The target is a PDZ domain-containing protein from Oceanobacillus, and the sequence used may be just one domain of it. The binder is a 124-residue nanobody.

Target sequence: MGIVHSSAKGNIGTEVLQVKESSTADTAEIKPNDIILEMDGDKITGYEAFELTLNKRAVHSYVHLIILRKNKRISVNCMVDNYPETY

Starting nanobody: QVQLQQSGGGLVQAGGSLRLSCAASGRIDGNALMGWFRQAPGKEREFVGGIMWGGGRTTYADSVRGRFTISRDDAKATVYLQMNSLKPEDTAVYYCATSRIFLLDEGYTGNAIWGQGTQVTVSS

A model of the two together, with the target as the first chain:
């Protein structure tokens, strides 16, 4: 997916810190400071929950994310790839 | 910029069927959602259903689940709304829309691109 992320405050989501240029996250218009709250209806409580949930998905499949951005909940569709999710 | 051209619609008796089409002028990325919305006179626009272009996952409003089916033709960049078992309360102007980003509240998306709308009238 091509993001650097860290558990958000209160175990409510994982915060996007960086988005690698030309990654599938970049193409899906995921931005730094987004908080990822859900993946395909599964709650994302933090860094490990995101990684565990994402690892169950097939490469080149699409995942539906619910993101908190500027106090709004938004929906994006993002492709899973072989790109490292951390540095 | 992608443009959406709608076709189909018209007058039909209750219990009948119609198929609406929405053709995009260009490619639709897998990141896009193609959605159907409707607005009856004096009511707010409401979500009917949609398809996530990548993966083809569909969703439907409860009021139409089991009666309406969304499908697509990737080569023609076209989404279809097959409406079966139509009821008078399905009477509305139907719009297709596409966006990469959807607000989860009421049926508007941020920078969504909308089709021109088509009237569906269901008589008893």
């Amino acid at each position: 997916m091509g993001i650097v992320h860290s558990s958000a405050k209160g175990n409510i989501g994982t915060e996007v810190l960086q988005v690698k240029e030309s990654s599938t996250a970049d193409t899906a218009e995921i931005k730094p400071n987004d908080i990822i709250l859900e993946m395909d209806g599964d709650k994302i409580t933090g860094y490990e929950a995101f990684e565990l949930t994402l690892n169950k998905r097939a490469v080149h499949s699409y995942v539906h994310l619910i993101i908190l951005r500027k106090n709004k909940r938004i929906s994006v569709n993002c492709m899973v790839d072989n790109y490292p999710e951390t540095y | 910029q992608v443009q959406l051209q709608q076709s189909g619609g018209g007058l039909v008796q209750a219990g009948g069927s119609l198929r609406l089409s929405c053709a995009a002028s260009g490619r639709i990325d897998g990141n896009a959602l193609m959605g159907w919305f409707r607005q009856a006179p004096g009511k707010e626009r409401e979500f009917v259903g949609g398809i996530m272009w990548g993966g083809g996952r569909t969703t439907y409003a409860d009021s139409v689940r089991g009666r309406f089916t969304i499908s697509r033709d990737d080569a023609k960049a076209t989404v279809y709304l097959q409406m079966n078992s139509l009821k008078p309360e399905d009477t509305a102007v139907y719009y297709c829309a596409t966006s990469r980003i959807f607000l989860l509240d009421e049926g508007y998306t941020g920078n969504a691109i909308w089709g021109q709308g088509t009237q569906v009238t269901v008589s008893s």

The site centred on the target strand running from K72 to M79, flanked by Y62, H64 and I66 on another strand and by T27 and E29 on the opposite side. Initially, the nanobody's CDR3 lay along this stretch, with F102 and L104 making backbone hydrogen bonds to target S75 and R73, while CDR1 and CDR2 converged on target N77. Numbering is sequential along each chain and follows no antibody scheme.

All structures and binding changes here were computed, and none was checked by experiment.

## Step 1: position 54

G to F at position 54, in CDR2, was disfavored by the calculation. The glycine backbone had hydrogen-bonded to target N77, but the variant could not be placed reliably. A large, rigid ring may be hard to accommodate so close to the target.

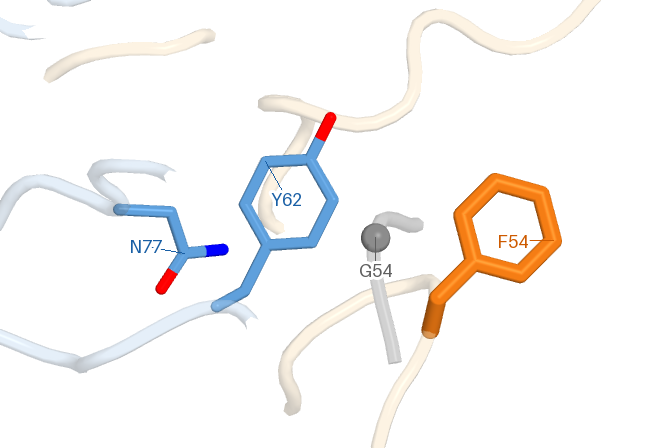
G to F at position 54 near target Y62 and N77, with the old side chain gray, the new one orange and target residues blue. The close-ups each come from a single predicted structure, whose polar contacts are dashed; some don't hold up in repeat predictions, and the text doesn't count them.

## Step 2: position 103

L to E at position 103, in CDR3, ranked about level with the starting design. Leucine had rested against target I74, whereas glutamate formed a salt bridge with target K72. The ion pair apparently just offset the lost hydrophobic contact, and leucine stayed.

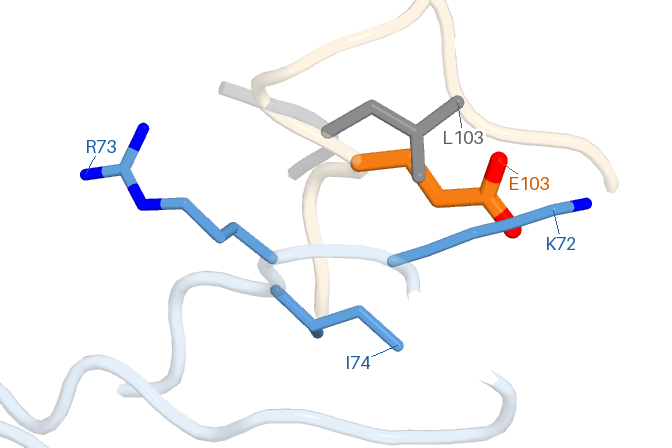
L to E at position 103, with target K72, R73 and I74.

## Step 3: positions 57 and 104

R to D at position 57, together with L to T at position 104, ranked worse. R57 in CDR2 had only grazed target D40 and H64, while L104 lay against target I66, R73 and S75. No dependable complex emerged. Aspartate could repel D40, and threonine offers less nonpolar surface than leucine, but their effects could not be separated.

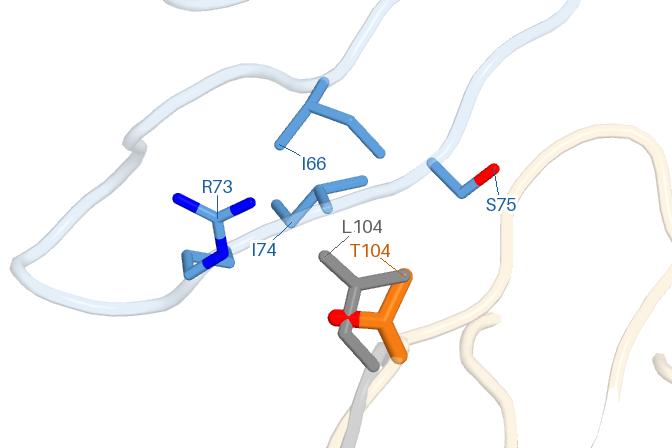
L to T at position 104, with target I66, R73, I74 and S75.

## Step 4: position 57

R to V at position 57 was predicted to bind more weakly, and its placement was uncertain. Arginine's marginal contact with target D40 and H64 hardly explains this. Perhaps a long, positive side chain helped near the acidic D40 even without a firm contact.

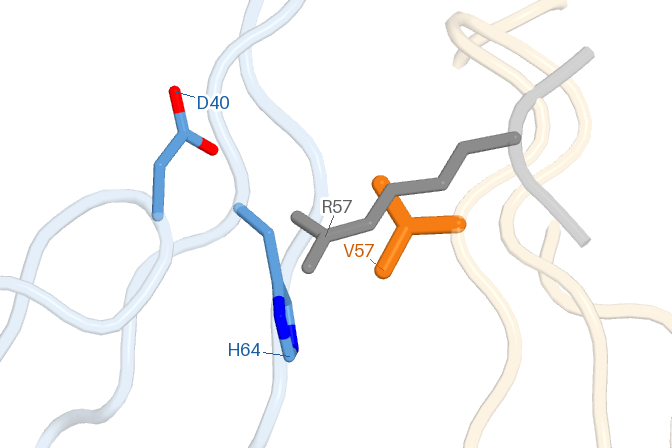
R to V at position 57, with target D40 and H64.

## Step 5: position 102

The calculation disfavored F to D at position 102 and gave no trustworthy binding geometry. F102 had engaged target S75 through its backbone, which aspartate could in principle also do. The side chain may therefore matter indirectly, by helping CDR3 hold a shape suited to strand pairing.

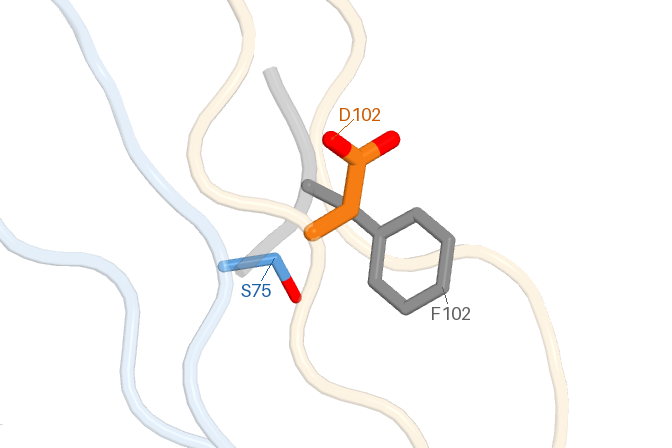
F to D at position 102, with target S75.

## Step 6: position 31

N to Y at position 31, in CDR1, ranked worse. Asparagine had hydrogen-bonded to the backbone of target N77, and with tyrosine the complex was poorly defined. The ring may have been too bulky for a spot where a short polar group approached the target's main chain.

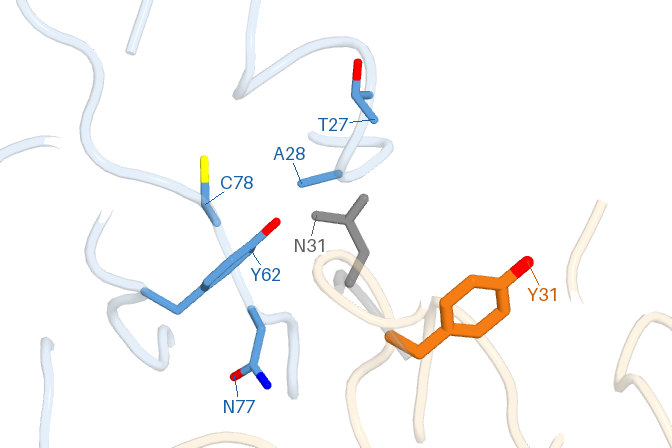
N to Y at position 31, with target T27, A28, Y62, N77 and C78.

## Step 7: positions 54 and 101

Combining G to S at position 54 with I to W at position 101 weakened predicted binding. G54 had bonded to target N77, and I101 had nestled against target E29 and I74. The variant found no convincing fit. Crowding by tryptophan is plausible, although neither replacement was tested alone.

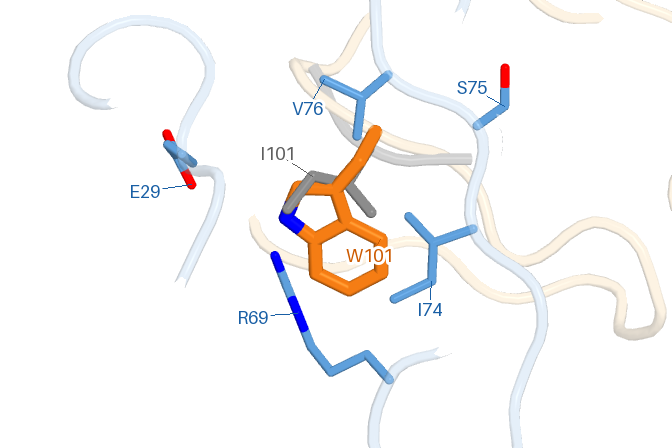
I to W at position 101, with target E29, R69, I74, S75 and V76.

## Step 8: position 104

L to M at position 104 left the ranking essentially unchanged. Methionine preserved the backbone bond to target R73 and the packing against I66 and R73. It lost touch with target S75, which binder F102 now leaned on. A similarly sized hydrophobic side chain seemed an adequate substitute, but was not adopted.

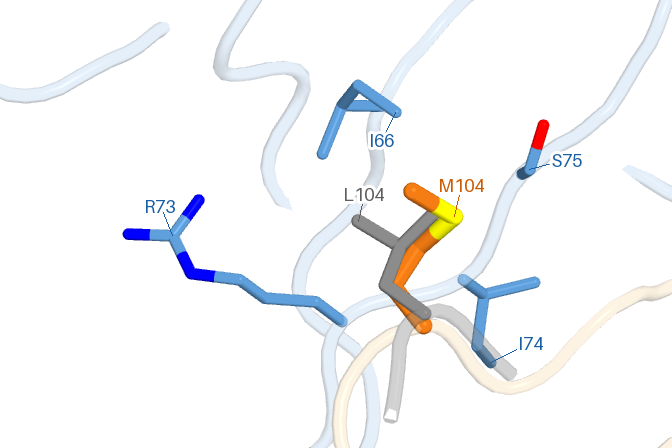
L to M at position 104, with target I66, R73, I74 and S75.

## Step 9: positions 30 and 103

G to F at position 30, paired with L to E at position 103, was disfavored. G30 had made a backbone bond to target N77 and L103 had touched target I74, but the variant's contacts could not be assigned with confidence. Since E103 alone had been neutral, suspicion falls on F30, which may crowd the interface or strain a turn that needs glycine.

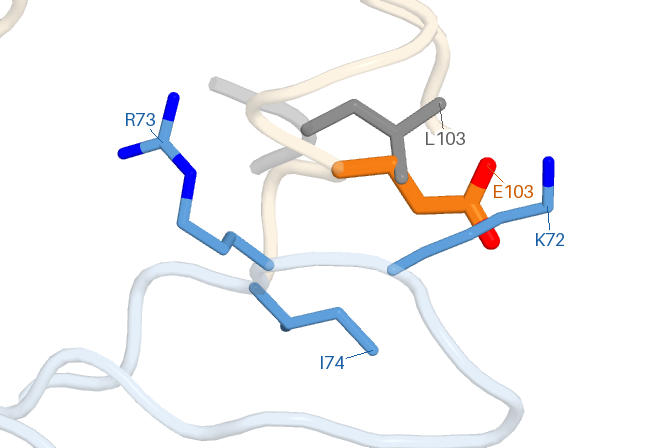
L to E at position 103, with target K72, R73 and I74.

## Step 10: position 103

L to Y at position 103 was predicted to bind more tightly and became the current lead. Tyrosine retained leucine's contact with target I74 and extended to K72, while binder L33 settled against target S75. The broad ring probably covered both the isoleucine and the lysine's aliphatic stem, where leucine and glutamate had each engaged only one neighbour.

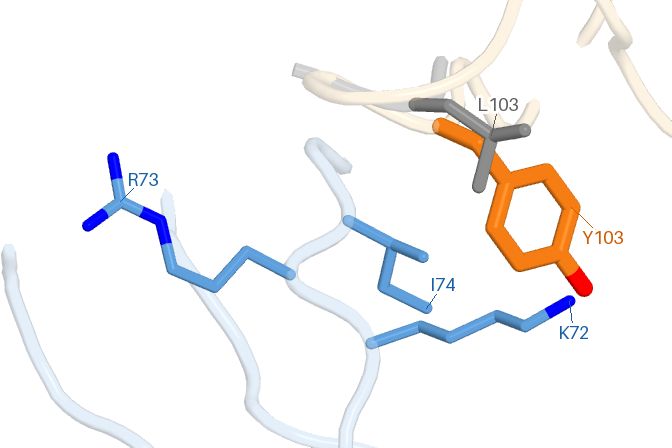
L to Y at position 103, with target K72, R73 and I74.

## Step 11: positions 54 and 100

G to V at position 54 and R to K at position 100 together ranked better, and both joined Y103 in the current lead. Valine kept the backbone bond to target N77 and added packing against Y62. Lysine, like arginine, bonded to the backbone of target T27 and lay against E29.

Binder N31 and M52 also reached Y62, and M52 touched target V63, though N31 lost its bond to N77. The gains clustered around Y62, suggesting that compact valine fitted where phenylalanine had not, but neither replacement can be credited separately.

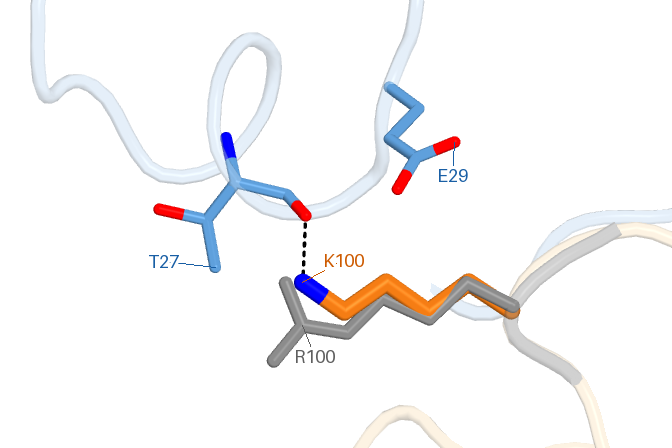
R to K at position 100, with target T27 and E29.

## Step 12: positions 57 and 103

R to Y at position 57 with Y to F at position 103 ranked worse than the current lead. By now R57 packed against target D40 and H64, forming both a salt bridge and a hydrogen bond with D40. Tyrosine kept the packing and bonded to the backbone of target G41 instead, but had no charge to offer.

F103 touched target K72 and I74 as tyrosine had. Elsewhere, V54 lost its bond to target N77 and L104 its contact with I74. The missing charge is a plausible cause, although the missing hydroxyl at 103 could also matter.

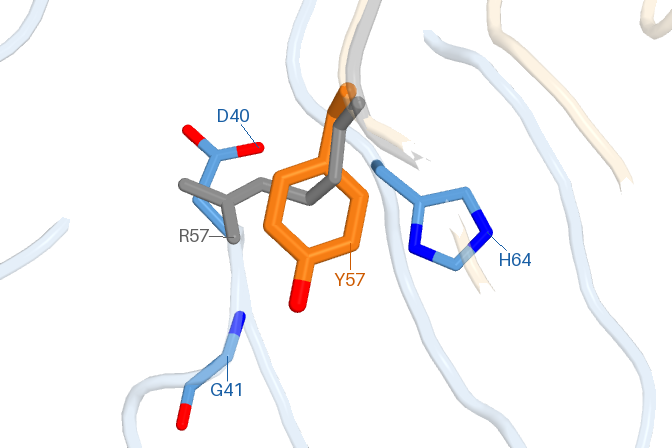
R to Y at position 57, with target D40, G41 and H64.

## Step 13: position 52

M to A at position 52, in CDR2, was favored by the calculation and carried forward. Methionine had spread across target Y62, V63, H64 and N77, whereas alanine touched only N77. Binder N31 regained its bond to the N77 backbone, and L33 reached target V76.

Against that, N31 left Y62, R57 lost its salt bridge to D40, and binder D105 stopped packing on target R73. Removing bulk may have let CDR1 seat better on the strand, outweighing those losses.

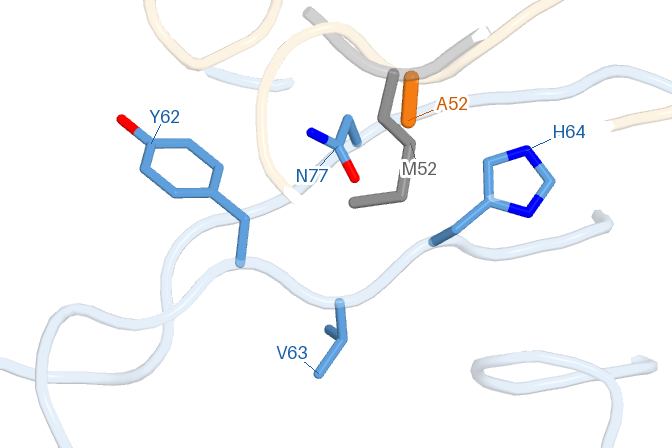
M to A at position 52, with target Y62, V63, H64 and N77.

## Step 14: position 101

I to V at position 101 made no appreciable difference to predicted binding. The shorter side chain still met target I74 but no longer E29, and L104 slipped off target I66. Those contacts were apparently dispensable here, although isoleucine remained in the current lead.

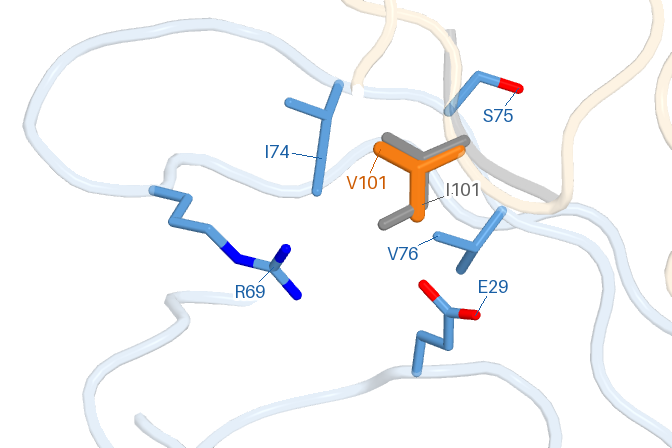
I to V at position 101, with target E29, R69, I74, S75 and V76.

## Step 15: positions 105 and 106

D to E at position 105 and E to S at position 106 were jointly neither favored nor disfavored. E105 kept aspartate's salt bridge to target R73, adding packing and a bond to its backbone. S106 gave up the salt bridge and packing with target K72, and L104 lost contact with I66 and I74. Gains and losses may have cancelled, and neither replacement was kept.

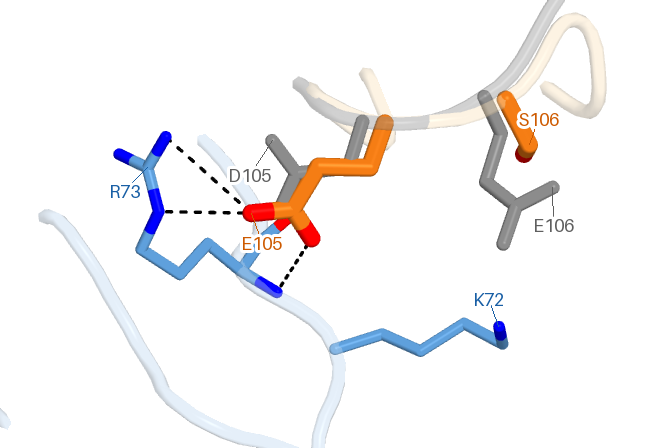
D to E at position 105 and E to S at position 106, with target K72 and R73.

## Step 16: position 57

R to K at position 57 ranked about the same, so arginine stayed. Lysine still lay against target D40 and H64 but lacked the hydrogen bond to the D40 backbone. Alongside the earlier variants, this suggests that a long, positive side chain mattered more than that particular bond.

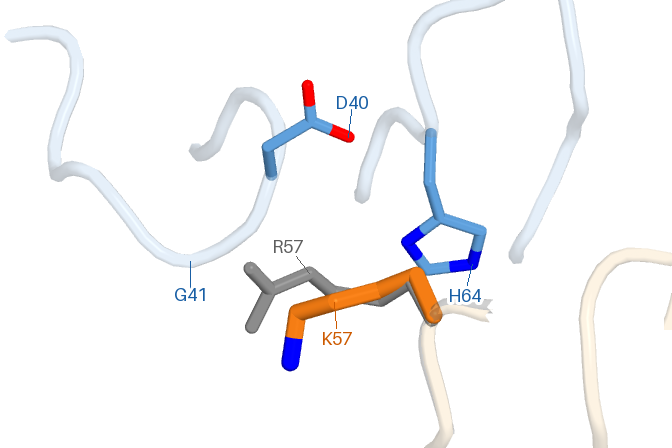
R to K at position 57, with target D40, G41 and H64.

## Step 17: position 106

With E to D at position 106, predicted binding held steady and the current lead stood. Aspartate maintained the salt bridge to target K72 without glutamate's packing, while D105 gained packing and a hydrogen bond with target R73. Either acid seemed able to reach the flexible lysine.

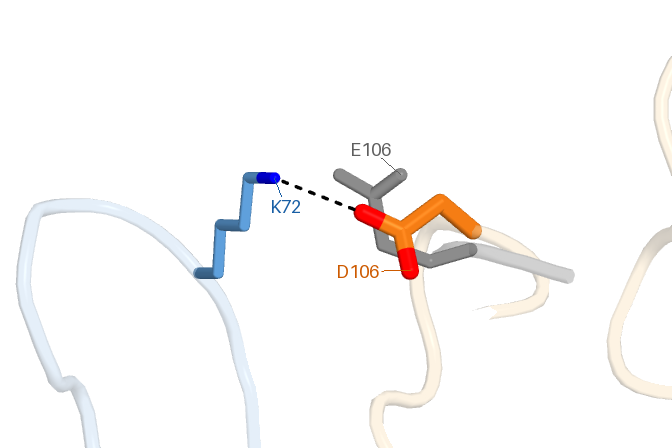
E to D at position 106, with target K72.

## Step 18: position 102

F to G at position 102 ranked far worse. The backbone bond to target S75 had been phenylalanine's only steady contact, yet glycine yielded no credible complex. As with aspartate, the contacts alone do not account for the result. Losing the ring and adding flexibility may have disorganized CDR3.

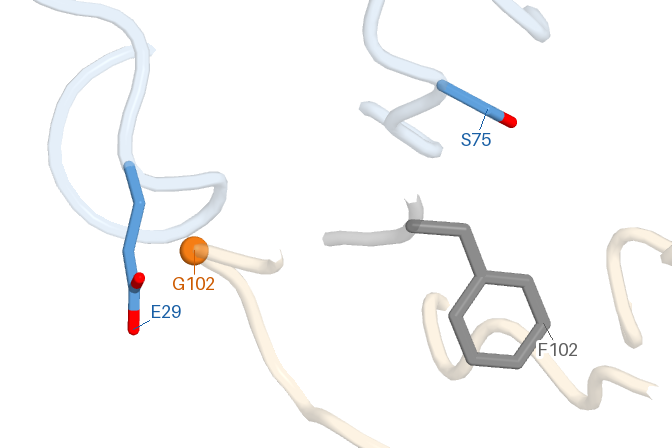
F to G at position 102, laid onto the earlier design's pose, with target E29 and S75.

## Step 19: position 31

N to D at position 31 scarcely altered the ranking and was not retained. Aspartate touched target Y62 in place of bonding to the N77 backbone, and L104 lost contact with target I66. Given the tyrosine result, compact size may matter more here than the hydrogen bond.

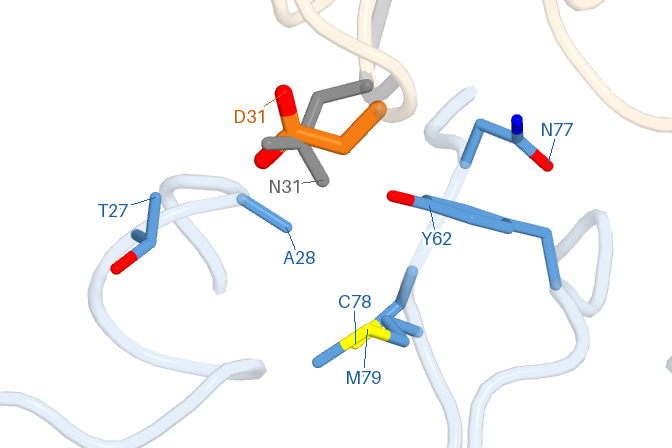
N to D at position 31, with target T27, A28, Y62, N77, C78 and M79.

## What the predictions favor

The best design came from step 13 and carried A52, V54, K100 and Y103. It ranked far better than the start, with a confidently modelled interface.

Final nanobody: QVQLQQSGGGLVQAGGSLRLSCAASGRIDGNALMGWFRQAPGKEREFVGGIAWVGGRTTYADSVRGRFTISRDDAKATVYLQMNSLKPEDTAVYYCATSKIFYLDEGYTGNAIWGQGTQVTVSS

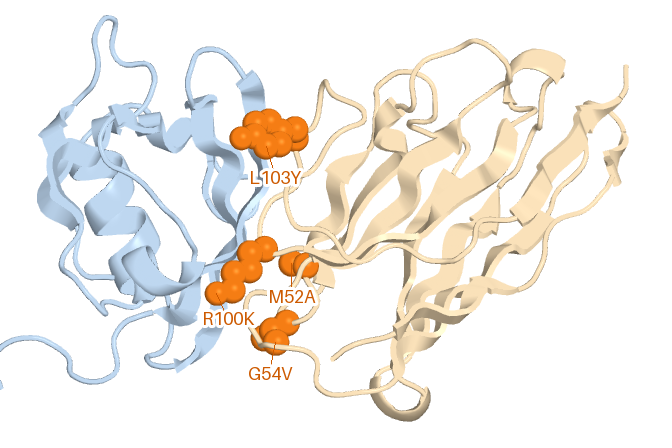
The final complex, with the target pale blue, the binder pale orange and the side chains that differ from the start as orange spheres.

The predictions favor a CDR3 that pairs with target S75 and R73 through the backbones of binder positions 102 and 104. Around that pairing, they favor phenylalanine at 102, tyrosine at 103 over target K72 and I74, leucine or methionine at 104, and isoleucine or valine at 101. Acids at 105 and 106 complement target R73 and K72, although the latter salt bridge appeared negotiable.

Near target N77 and Y62, the calculations prefer compact binder residues: glycine at 30, asparagine or aspartate at 31, alanine at 52 and valine at 54. Long, basic side chains suit position 57 beside target D40 and position 100 beside target E29.

The replacements to avoid, on these predictions, are large rings at 31 and 54, and probably at 30 and 101, loss of the positive charge at 57, and above all stripping the side chain from 102.